Reshaping an antibody interface against a probable 3-hydroxyisobutyrate dehydrogenase

The target is a probable 3-hydroxyisobutyrate dehydrogenase from Actinomycetes, possibly a single domain of it, with this sequence: MTGTGKSASDVVIVGAARTPFGKLLGAMGASITHCGPAGTGQAVKACNNMILAVHQIVLSEALVLGERLGLDPQAFFDVVSNATGNSWALSVNAPIPGLVKGSPANRDFEPGFAATLMLEDLGLAMEAAEQTDTDTVLGRIAANQYAKFVEGGNGGKGFSAIIDQVRHS

Its site is a helical surface, addressed by an antibody Fv that starts as: VH: EVQLVESGGGLVQPGGSLRLSCAASGFTVSSYRMHWVRQAPGKGLEWVASIRLRVGTTYYADSVKGRFTISADTSKNTAYLQMNSLRAEDTAVYYCARDLYGFLDGFMAYWGQGTLVTVSS VL: DIQMTQSPSSLSASVGDRVTITCRASQSVVDFLAWYQQKPGKAPKLLIYSADSLQSGVPSRFSGSRSGTDFTLTISSLQPEDFATYYCQQSFYLPLTFGQGTKVEIK

Modelled complex:
């Protein structure tokens, strides 16, 4: 009985069935795009989290590269967070302890946003990409990397913990 | 337990047709990418076709494009390979396989036992 | 199409030996590479996915590695049950392509 009475902009109920939705929210979002704004929100989330996954991985690679070149992580942060290489992944969620006060790295990667949830969102993005014939090369690579990370038993860690996989690869 | 069981192989003359079936259990065929892979006697593995039913995409090797059709039936939880205009070089054991993850392509974690197709006069 | 070149085509080794099989892709496939084991009369079995990730239920003596377009399957201590043909396969591009295989014979 609950859930009836949603605004007309959310649902148009006519004799036709709504499009089928898979388990993946991205597929439901693509179907909802034909039905109105609710599908747009899920599509934006899938796209955003694909971008975030790639940012977190490439940042982790750059930090590890910097370490192997002898750069101090704090010096890296001070320069790059004020340059074109900056991102939310660095300025808010840096995966090295001590760089950002509130980041999960300071708490052994206790999650706000778990790696298994990032993998789920990447799966939604990959299905939407196939449905739209969009070649998301970096998205596919990110999905594969998070799948390896989660399969390795790290799904319960914050998604920025991916740096540990990068460091030990 | 994931299981795949192929059937429908046999002896057929050149130009003939066969339909292979891959009955799946332990998962829903629409949720994963399914493949057909073949192996000619004494030879290596050759990818033939793939389907992701939920997305509606199919892909074919050039050697079979236009002659073979991959499909699936969710009500029977079965994938199919319709093979038309068969040639002697299509003689092989045909395997069906499923990907490891529903959204990653081509890491074929589960295989059936195979079914032999012989194309001979 | 991506050509996968395996070497050697065959090898013989004793129980306990370290065995190395290589596979070279004609261009980058990133880490979208799998290794399969196939015994006579049987279906292939996935050993390694994503270049270096061990499939569930596969013994830890199997490992994979990547250096650029070169991929290596290593069996650290060969066992009698490892007599088989091994295939690499890339999945970054369509068509999916396999190496020609490496037959491992146990002395």
């Amino acid at each position: 009985m609950t859930g009836t009475g949603k605004s007309a902009s959310d649902v148009v109920i006519v004799g036709a069935a709504r499009t089928p939705f898979g388990k993946l929210l991205g597929a439901m979002g693509a179907s909802i795009t034909h039905c109105g704004p609710a599908g747009t929100g899920q599509a934006v989330k899938a796209c955003n989290n694909m971008i975030l996954a790639v940012h977190q991985i490439v940042l982790s690679e750059a930090l590890v590269l910097g370490e192997r070149l002898g750069l101090d992580p704090q010096a890296f942060f001070d320069v790059v967070s004020n340059a074109t290489g900056n991102s939310w992944a660095l300025s808010v969620n840096a995966p090295i302890p001590g760089l950002v006060k509130g980041s999960p790295a300071n708490r052994d990667f206790e999650p706000g946003f778990a790696a298994t949830l990032m993998l789920e969102d990447l799966g939604l993005a990959m299905e939407a990409a196939e449905q739209t014939d969009t070649d998301t090369v970096l998205g596919r690579i990110a999905a594969n990397q998070y799948a390896k990370f989660v399969e390795g038993g790290n799904g319960g860690k914050g998604f920025s913990a991916i740096i540990d996989q990068v460091r030990h690869s | 337990e994931v299981q795949l069981v192929e059937s429908g192989g046999g002896l057929v003359q050149p130009g003939g047709s066969l339909r292979l079936s891959c009955a799946a259990s332990g998962f829903t065929v629409s949720s994963y990418r399914m493949h057909w892979v073949r192996q000619a006697p004494g030879k290596g593995l050759e990818w033939v076709a793939s389907i992701r039913l939920r997305v509606g995409t199919t892909y074919y090797a050039d050697s079979v494009k236009g002659r073979f059709t991959i499909s699936a039936d969710t009500s029977k939880n079965t994938a199919y390979l319709q093979m038309n205009s068969l040639r002697a070089e299509d003689t092989a054991v045909y395997y069906c396989a499923r990907d490891l993850y529903g959204f990653l392509d081509g890491f074929m974690a589960y295989w059936g036992q195979g079914t032999l197709v012989t194309v001979s006069s | 199409d991506i050509q996968m070149t395996q070497s050697p085509s065959s090898l013989s080794a004793s129980v306990g030996d370290r065995v190395t099989i290589t596979c070279r892709a004609s261009q980058s496939v990133v880490d979208f590479l799998a290794w399969y084991q196939q015994k006579p009369g049987k279906a292939p079995k996935l050993l390694i996915y994503s270049a270096d990730s061990l499939q569930s239920g596969v013994p830890s003596r199997f490992s994979g590695s990547r250096s650029g377009t070169d991929f290596t399957l290593t069996i650290s201590s060969l066992q009698p049950e490892d007599f088989a043909t091994y295939y690499c396969q890339q999945s970054f591009y369509l068509p999916l392509t396999f190496g020609q295989g490496t037959k491992v014979e146990i002395k």

Numbering runs sequentially along each chain, without an antibody scheme. Binder residues are marked heavy or light; all others are the target's. Every structure and change in binding described here is a computational prediction, not an observation.

At the start, heavy Arg33, Arg52 and Arg54 form salt bridges with an acidic patch, target Glu127 and Glu130. Light Asp31 and Asp52 pair with target Lys148. Heavy Phe103 rests on target Leu119 and Gly123, and light Phe32 covers target Arg140, Ile141 and Asn144. This Fv is the first baseline, meaning the best design so far, from which each new design is made and against which it is judged.

If design 1 were made, with heavy Tyr101→Phe and light Phe92→Trp, would it lose grip on the target?

Prediction: No, its grip would tighten. Heavy Phe101 gives up a hydrogen bond to target Glu151 but lies against that residue and Ala147. Light Trp92 keeps the backbone hydrogen bond to target Arg140, and its larger ring also reaches Val137 and Ile141. Burying more nonpolar surface plausibly helps, though neither replacement is tested alone. Both enter the baseline.

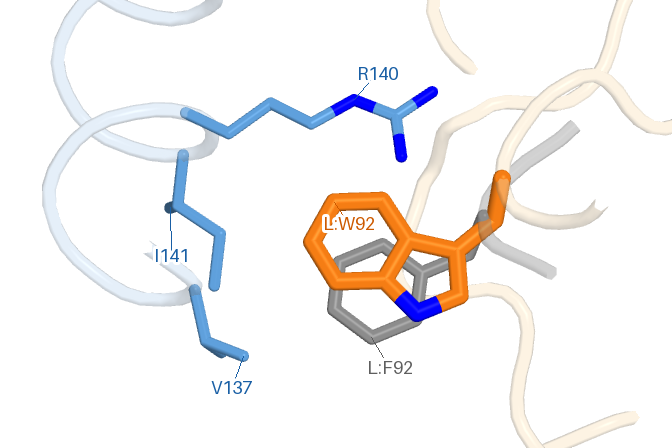
Light Phe92→Trp beside target Val137, Arg140 and Ile141, with the old side chain gray, the new one orange and target residues blue. In every panel, a dashed line is a polar contact in that particular model; only those that persist from model to model count as bonds in the text.

How would you characterise the impact of design 2, heavy Phe101→Ser with light Trp92→Phe, on the bound state?

Prediction: The bound state is greatly destabilised. Heavy Ser101 makes no lasting contact where the ring met target Ala147 and Glu151, light Phe92 falls short of target Val137, and the Fv shifts. Contacts gained elsewhere apparently cannot make up for the lost aromatic surface. The baseline stands.

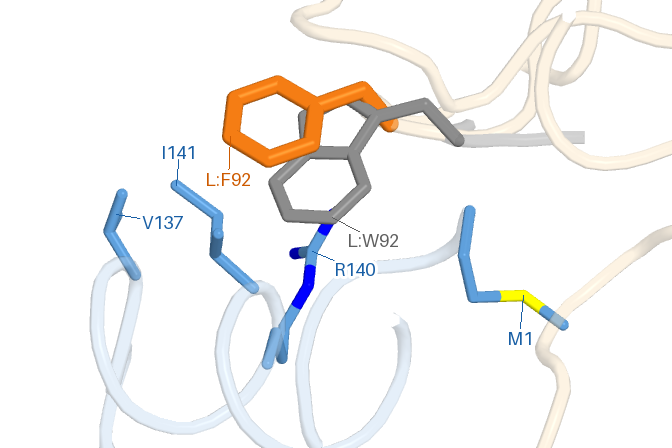
Light Trp92→Phe beside target Val137, Arg140 and Ile141.

In what direction, if any, would design 3, heavy Phe107→Ser with light Ser50→His, move binding?

Prediction: Sharply downward, so neither is kept. In the baseline, light Ser50 hydrogen-bonds to target Asn144 and touches Lys148, while heavy Phe107 only grazes target Asn144. Histidine may crowd a tight space, or the phenylalanine may support its own loop, but the new complex is too uncertain to tell.

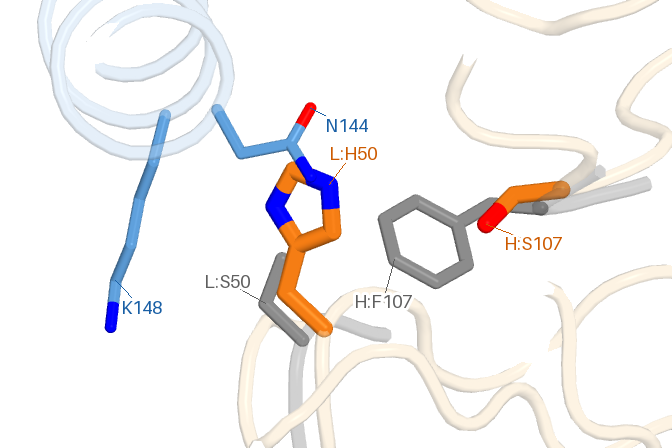
Light Ser50→His and heavy Phe107→Ser with target Asn144 and Lys148.

Would design 4, carrying heavy Arg52→Ala and light Tyr49→Lys, lose grip on the target?

Prediction: Yes, its grip would loosen. Heavy Arg52, paired with target Glu127 in this baseline, gives way to an alanine that scarcely reaches the target. In the framework, light Lys49 trades ring packing on target Glu151 for a salt bridge, while heavy Phe101 loses that glutamate and heavy Val55 loses target Gln131. The new charge pair seems not to cover these losses, and the baseline stays.

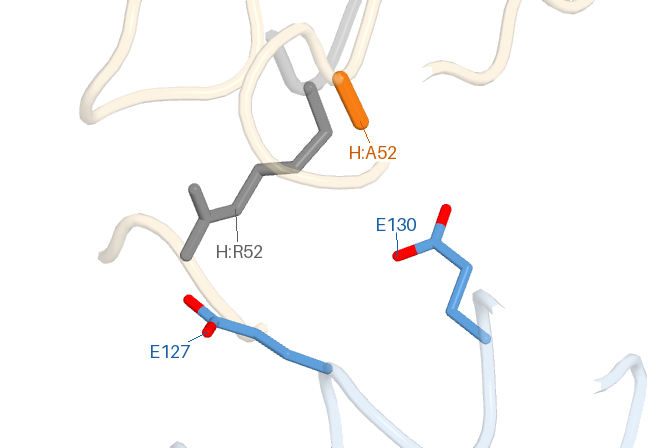
Heavy Arg52→Ala near target Glu127 and Glu130.

What impact would design 5, heavy Val55→Pro with heavy Thr57→Met, have on the bound state?

Prediction: It is strongly destabilised. Heavy Val55 in CDR-H2 nestles against target Glu127, Glu130 and Gln131, whereas proline retains only Gln131. Heavy Met57 still touches target Glu130 but lacks threonine's hydrogen-bonding hydroxyl. The pose moves, suggesting a poorer fit to the acidic patch. Both replacements are dropped.

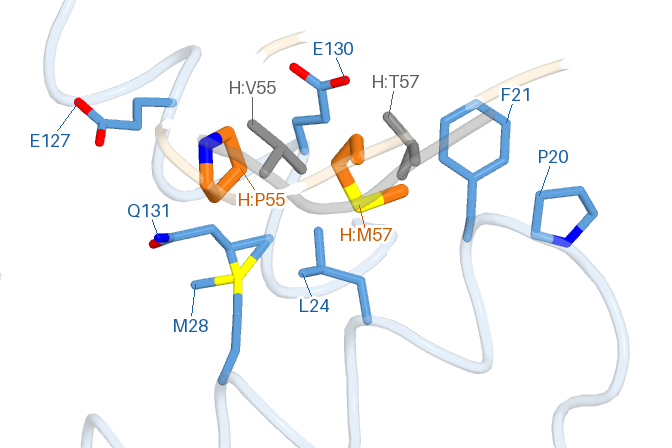
Heavy Val55→Pro and Thr57→Met with target residues including Glu127, Glu130 and Gln131.

Which way, if at all, would binding move in design 6, with heavy Arg52→His and heavy Leu100→Lys?

Prediction: Upward. Heavy Leu100 in CDR-H3 has no stable contact, but lysine lies along target Glu151 and forms a salt bridge with it. Heavy His52 surrenders the bridge to target Glu127, while heavy Phe103 and Leu104 gain contacts with target Asn144 and Glu130, respectively. The new charge pair is a likely contributor, although its effect is not isolated. Both replacements join the baseline.

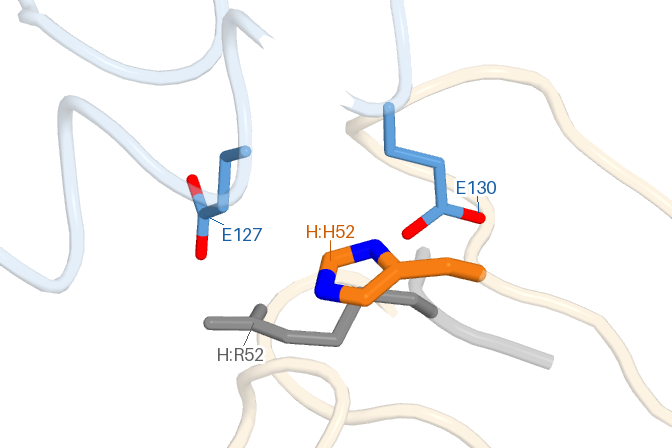
Heavy Arg52→His near target Glu127 and Glu130.

If design 7 were made, with heavy Arg33→Ser and light Phe32→Met, would it lose grip?

Prediction: Yes, its grip would loosen greatly. Short, neutral heavy Ser33 cannot keep the salt bridge to target Glu130. Light Met32 holds target Asn144 but leaves Arg140, and light Asp31 loses its hydrogen bond to target Asn144. A new hydrogen bond from heavy His52 to target Glu130 appears to be inadequate compensation. The baseline is unchanged.

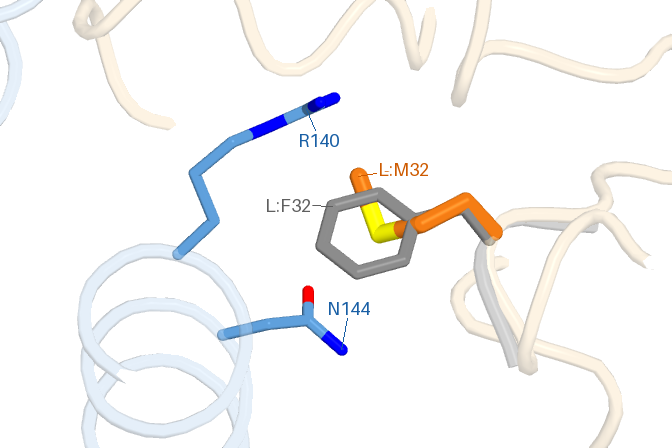
Light Phe32→Met beside target Arg140 and Asn144.

How would design 8, light Phe32→Tyr with light Ser50→Gln, affect the bound state?

Prediction: It is greatly destabilised. Light Tyr32 adds hydrogen bonds to target Asn144 and the Arg140 backbone, and light Ser53 gains one to target Lys148. Yet light Gln50 merely skims the surface, and light positions 31 and 50 both lose their hydrogen bonds to target Asn144. The larger side chains may disrupt an existing polar network. Neither is retained.

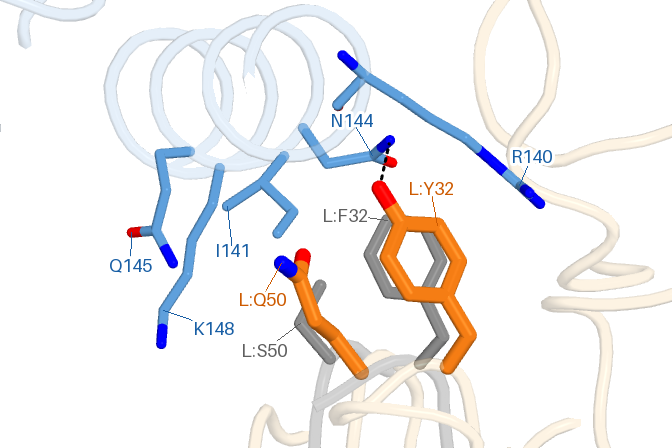
Light Phe32→Tyr and Ser50→Gln with target Arg140, Ile141, Asn144, Gln145 and Lys148.

In what direction, if any, would design 9, heavy Arg54→His with light Phe32→Ser, move binding?

Prediction: Steeply downward. Heavy His54 touches target Ala27 instead of pairing with Glu127. Light Ser32 hydrogen-bonds to target Asn144, but the ring's packing disappears, as do the bonds from light Asp31 and Ser50 to that asparagine. Either replacement could be costly, and the baseline holds.

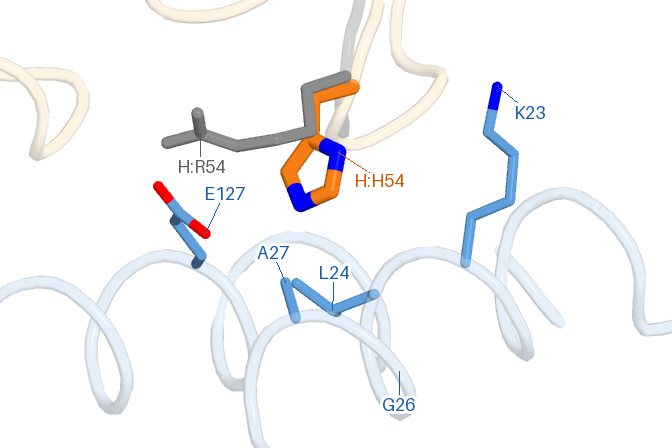
Heavy Arg54→His with target residues including Ala27 and Glu127.

Would design 10, combining heavy Asp105→Ile, light Ser50→Gly and light Ser53→Ala, lose grip on the target?

Prediction: No, its grip would tighten. Light Gly50 exchanges serine's hydrogen bond to target Asn144 for a backbone bond to Lys148, and light Ala53 settles against that lysine. Heavy Ile105 only brushes target Arg140, but it removes a negative charge that sits near target Glu130 in the starting complex. The pose adjusts, bringing heavy Leu104 onto target Ala143 and Asn144 and heavy Phe103 onto target Gly123, at the expense of other contacts. Closer fit and reduced repulsion may both contribute. All three replacements enter the baseline.

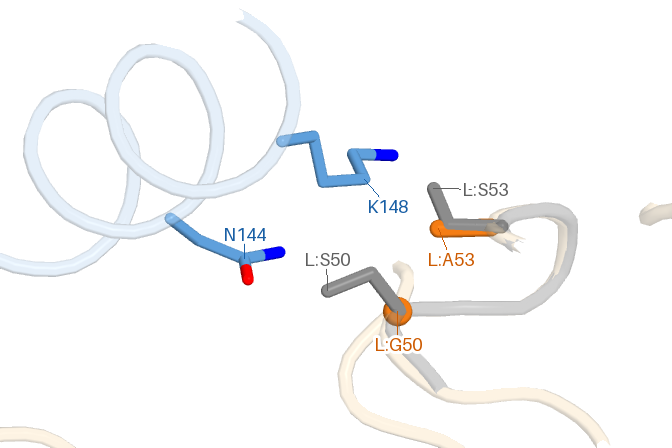
Light Ser50→Gly and Ser53→Ala with target Asn144 and Lys148, the old binder superposed on the new pose.

How would you characterise the bound state in design 11, with heavy Arg54→Gln, heavy Thr57→Ser and light Tyr49→His?

Prediction: It is severely destabilised. Heavy Ser57 preserves threonine's contacts with target Glu130, but neutral heavy Gln54 loses the salt bridge to target Glu127. Light His49 hardly reaches target Glu151, and heavy Leu104 leaves target Ala143. These losses probably add up. The baseline remains.

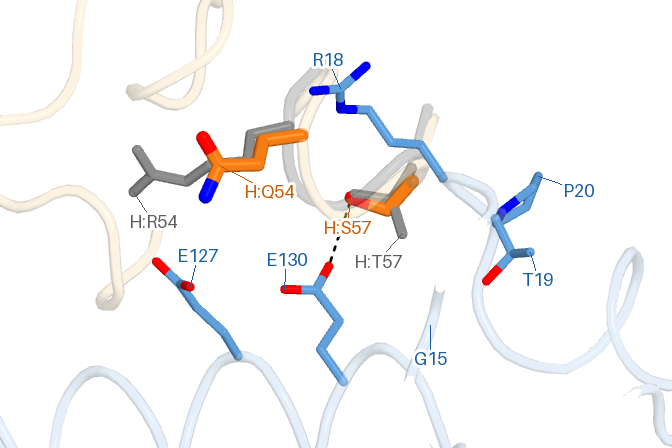
Heavy Arg54→Gln and Thr57→Ser with target residues including Glu127 and Glu130.

Which way, if at all, would design 12, heavy Val55→Tyr with heavy Phe103→Tyr, move binding?

Prediction: Far downward. Heavy Tyr103 adds target Met126 to the old ring's contacts, while heavy Tyr55 loses target Gln131. As the Fv shifts, heavy Lys100 and Phe101 stop packing against target Glu151, although light Tyr49 gains a hydrogen bond there. Extra bulk in one place may unseat contacts in another. Neither replacement is kept.

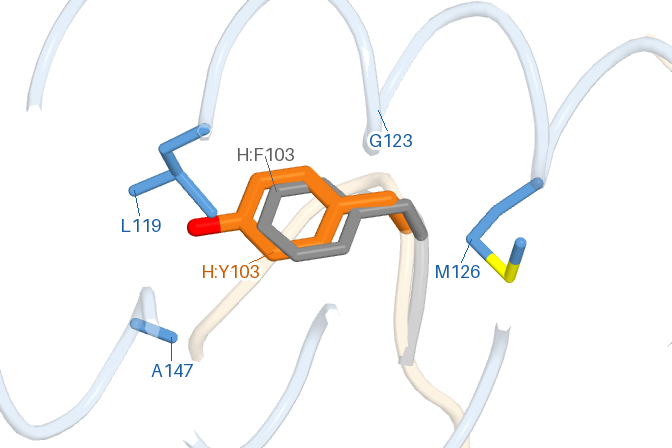
Heavy Phe103→Tyr with target Leu119, Gly123, Met126 and Ala147, the old binder superposed on the new pose.

If design 13 were made, with light Tyr49→Gln and light Ala53→Asp, would it lose grip?

Prediction: Yes, its grip would loosen a great deal. Light Gln49 abandons target Glu151, and the pose changes. Light Asp53 touches target Lys148 without forming a salt bridge, so it may shed water for little electrostatic return. The baseline stands.

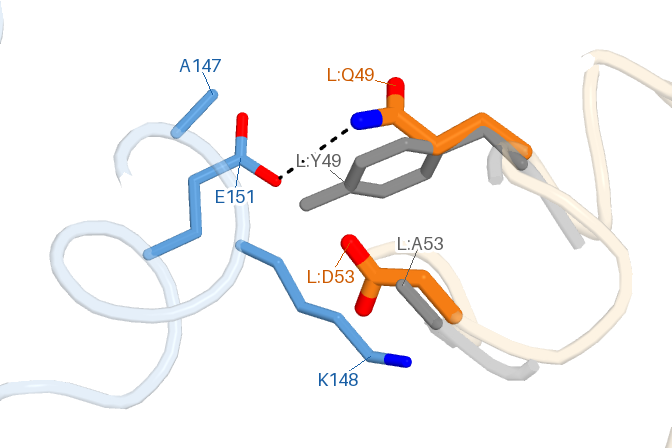
Light Ala53→Asp and Tyr49→Gln with target Ala147, Lys148 and Glu151.

What would design 14, heavy Arg33→Tyr with heavy Phe103→Ile, do to the bound state?

Prediction: It is strongly destabilised, and the baseline stays. The replacements remove the charge that pairs with target Glu130 and the flat ring over target Leu119 and Gly123. Both losses could matter, but no reliable arrangement emerges to show what the new side chains do.

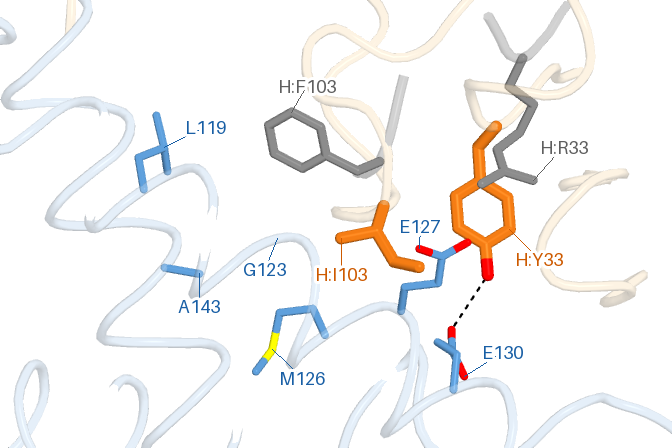
Heavy Phe103→Ile and Arg33→Tyr with target residues including Leu119, Gly123 and Glu130.

In what direction, if any, would binding move in design 15, with heavy Arg33→Lys, heavy Phe103→Met and light Gln27→Ser?

Prediction: Sharply downward, so none is carried forward. Light Gln27 has no persistent target contact to lose. Lysine keeps the positive charge and methionine stays nonpolar, which suggests that shape also matters opposite target Glu130 or Leu119 and Gly123. Without a dependable pose, this remains conjecture.

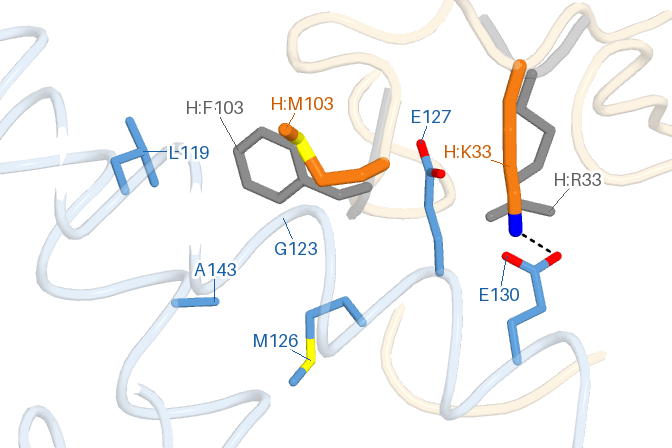
Heavy Phe103→Met and Arg33→Lys with target residues including Leu119, Gly123 and Glu130.

Would design 16, with heavy Lys100→Ser, light Phe32→Tyr and light Tyr93→Phe, lose grip on the target?

Prediction: Yes, its grip would be far looser. Heavy Ser100 cannot form a salt bridge with target Glu151, and light Tyr32 adds a hydroxyl to the ring covering target Arg140, Ile141 and Asn144. Light Tyr93 has no regular contact beforehand. The new complex cannot be placed with confidence, so the cause is unresolved, and the baseline is retained.

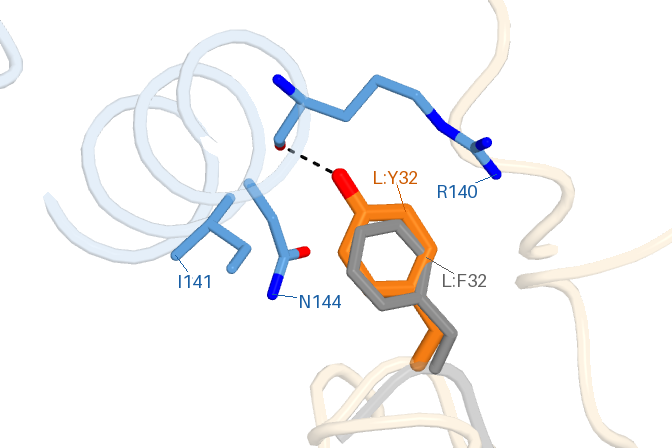
Light Phe32→Tyr beside target Arg140, Ile141 and Asn144.

The best design overall is design 10, with a confidently modelled interface and far better predicted binding than the starting Fv. It carries heavy Arg52→His, Leu100→Lys, Tyr101→Phe and Asp105→Ile, together with light Ser50→Gly, Ser53→Ala and Phe92→Trp.

Its sequence is: VH: EVQLVESGGGLVQPGGSLRLSCAASGFTVSSYRMHWVRQAPGKGLEWVASIHLRVGTTYYADSVKGRFTISADTSKNTAYLQMNSLRAEDTAVYYCARDKFGFLIGFMAYWGQGTLVTVSS VL: DIQMTQSPSSLSASVGDRVTITCRASQSVVDFLAWYQQKPGKAPKLLIYGADALQSGVPSRFSGSRSGTDFTLTISSLQPEDFATYYCQQSWYLPLTFGQGTKVEIK

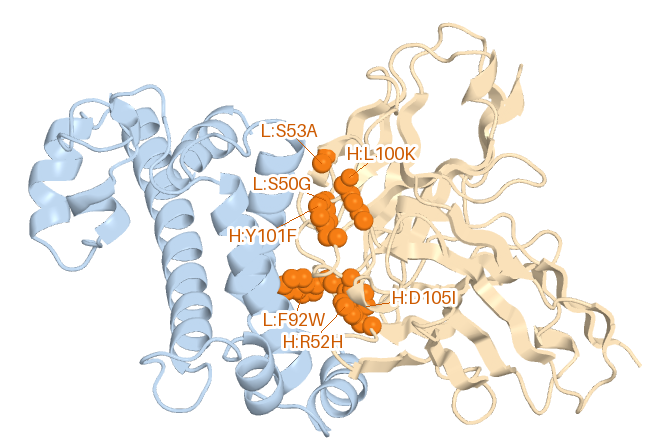
The whole final complex, with the target pale blue, the binder pale orange and side chains that differ from the start as orange spheres.

Against this target, the predictions favor matched charges: heavy Arg33 and Arg54 opposite target Glu130 and Glu127, heavy Lys100 opposite target Glu151, and light Asp31 and Asp52 around target Lys148. At the acidic patch, compact heavy Val55 supplies packing, while heavy Thr57 and Tyr59 offer hydroxyls to target Glu130.

They also favor aromatic rings laid on the helices: heavy Phe103 over target Leu119 and Gly123, heavy Phe101 and light Tyr49 by target Glu151, and light Phe32 and Trp92 around target Arg140 and Ile141. Nonpolar side chains suit heavy 104 and 105, and very small ones suit light 50 and 53, beside target Lys148.

The predictions disfavor replacing the arginines at heavy 33 and 54, exchanging the phenylalanines at heavy 103 and light 32 even for close relatives, removing the ring at light 49, and adding bulk at light 50 or heavy 55. Because the replacements come in groups, each preference is an inference. A new hydrogen bond or salt bridge is best weighed against the packing and bonds it displaces.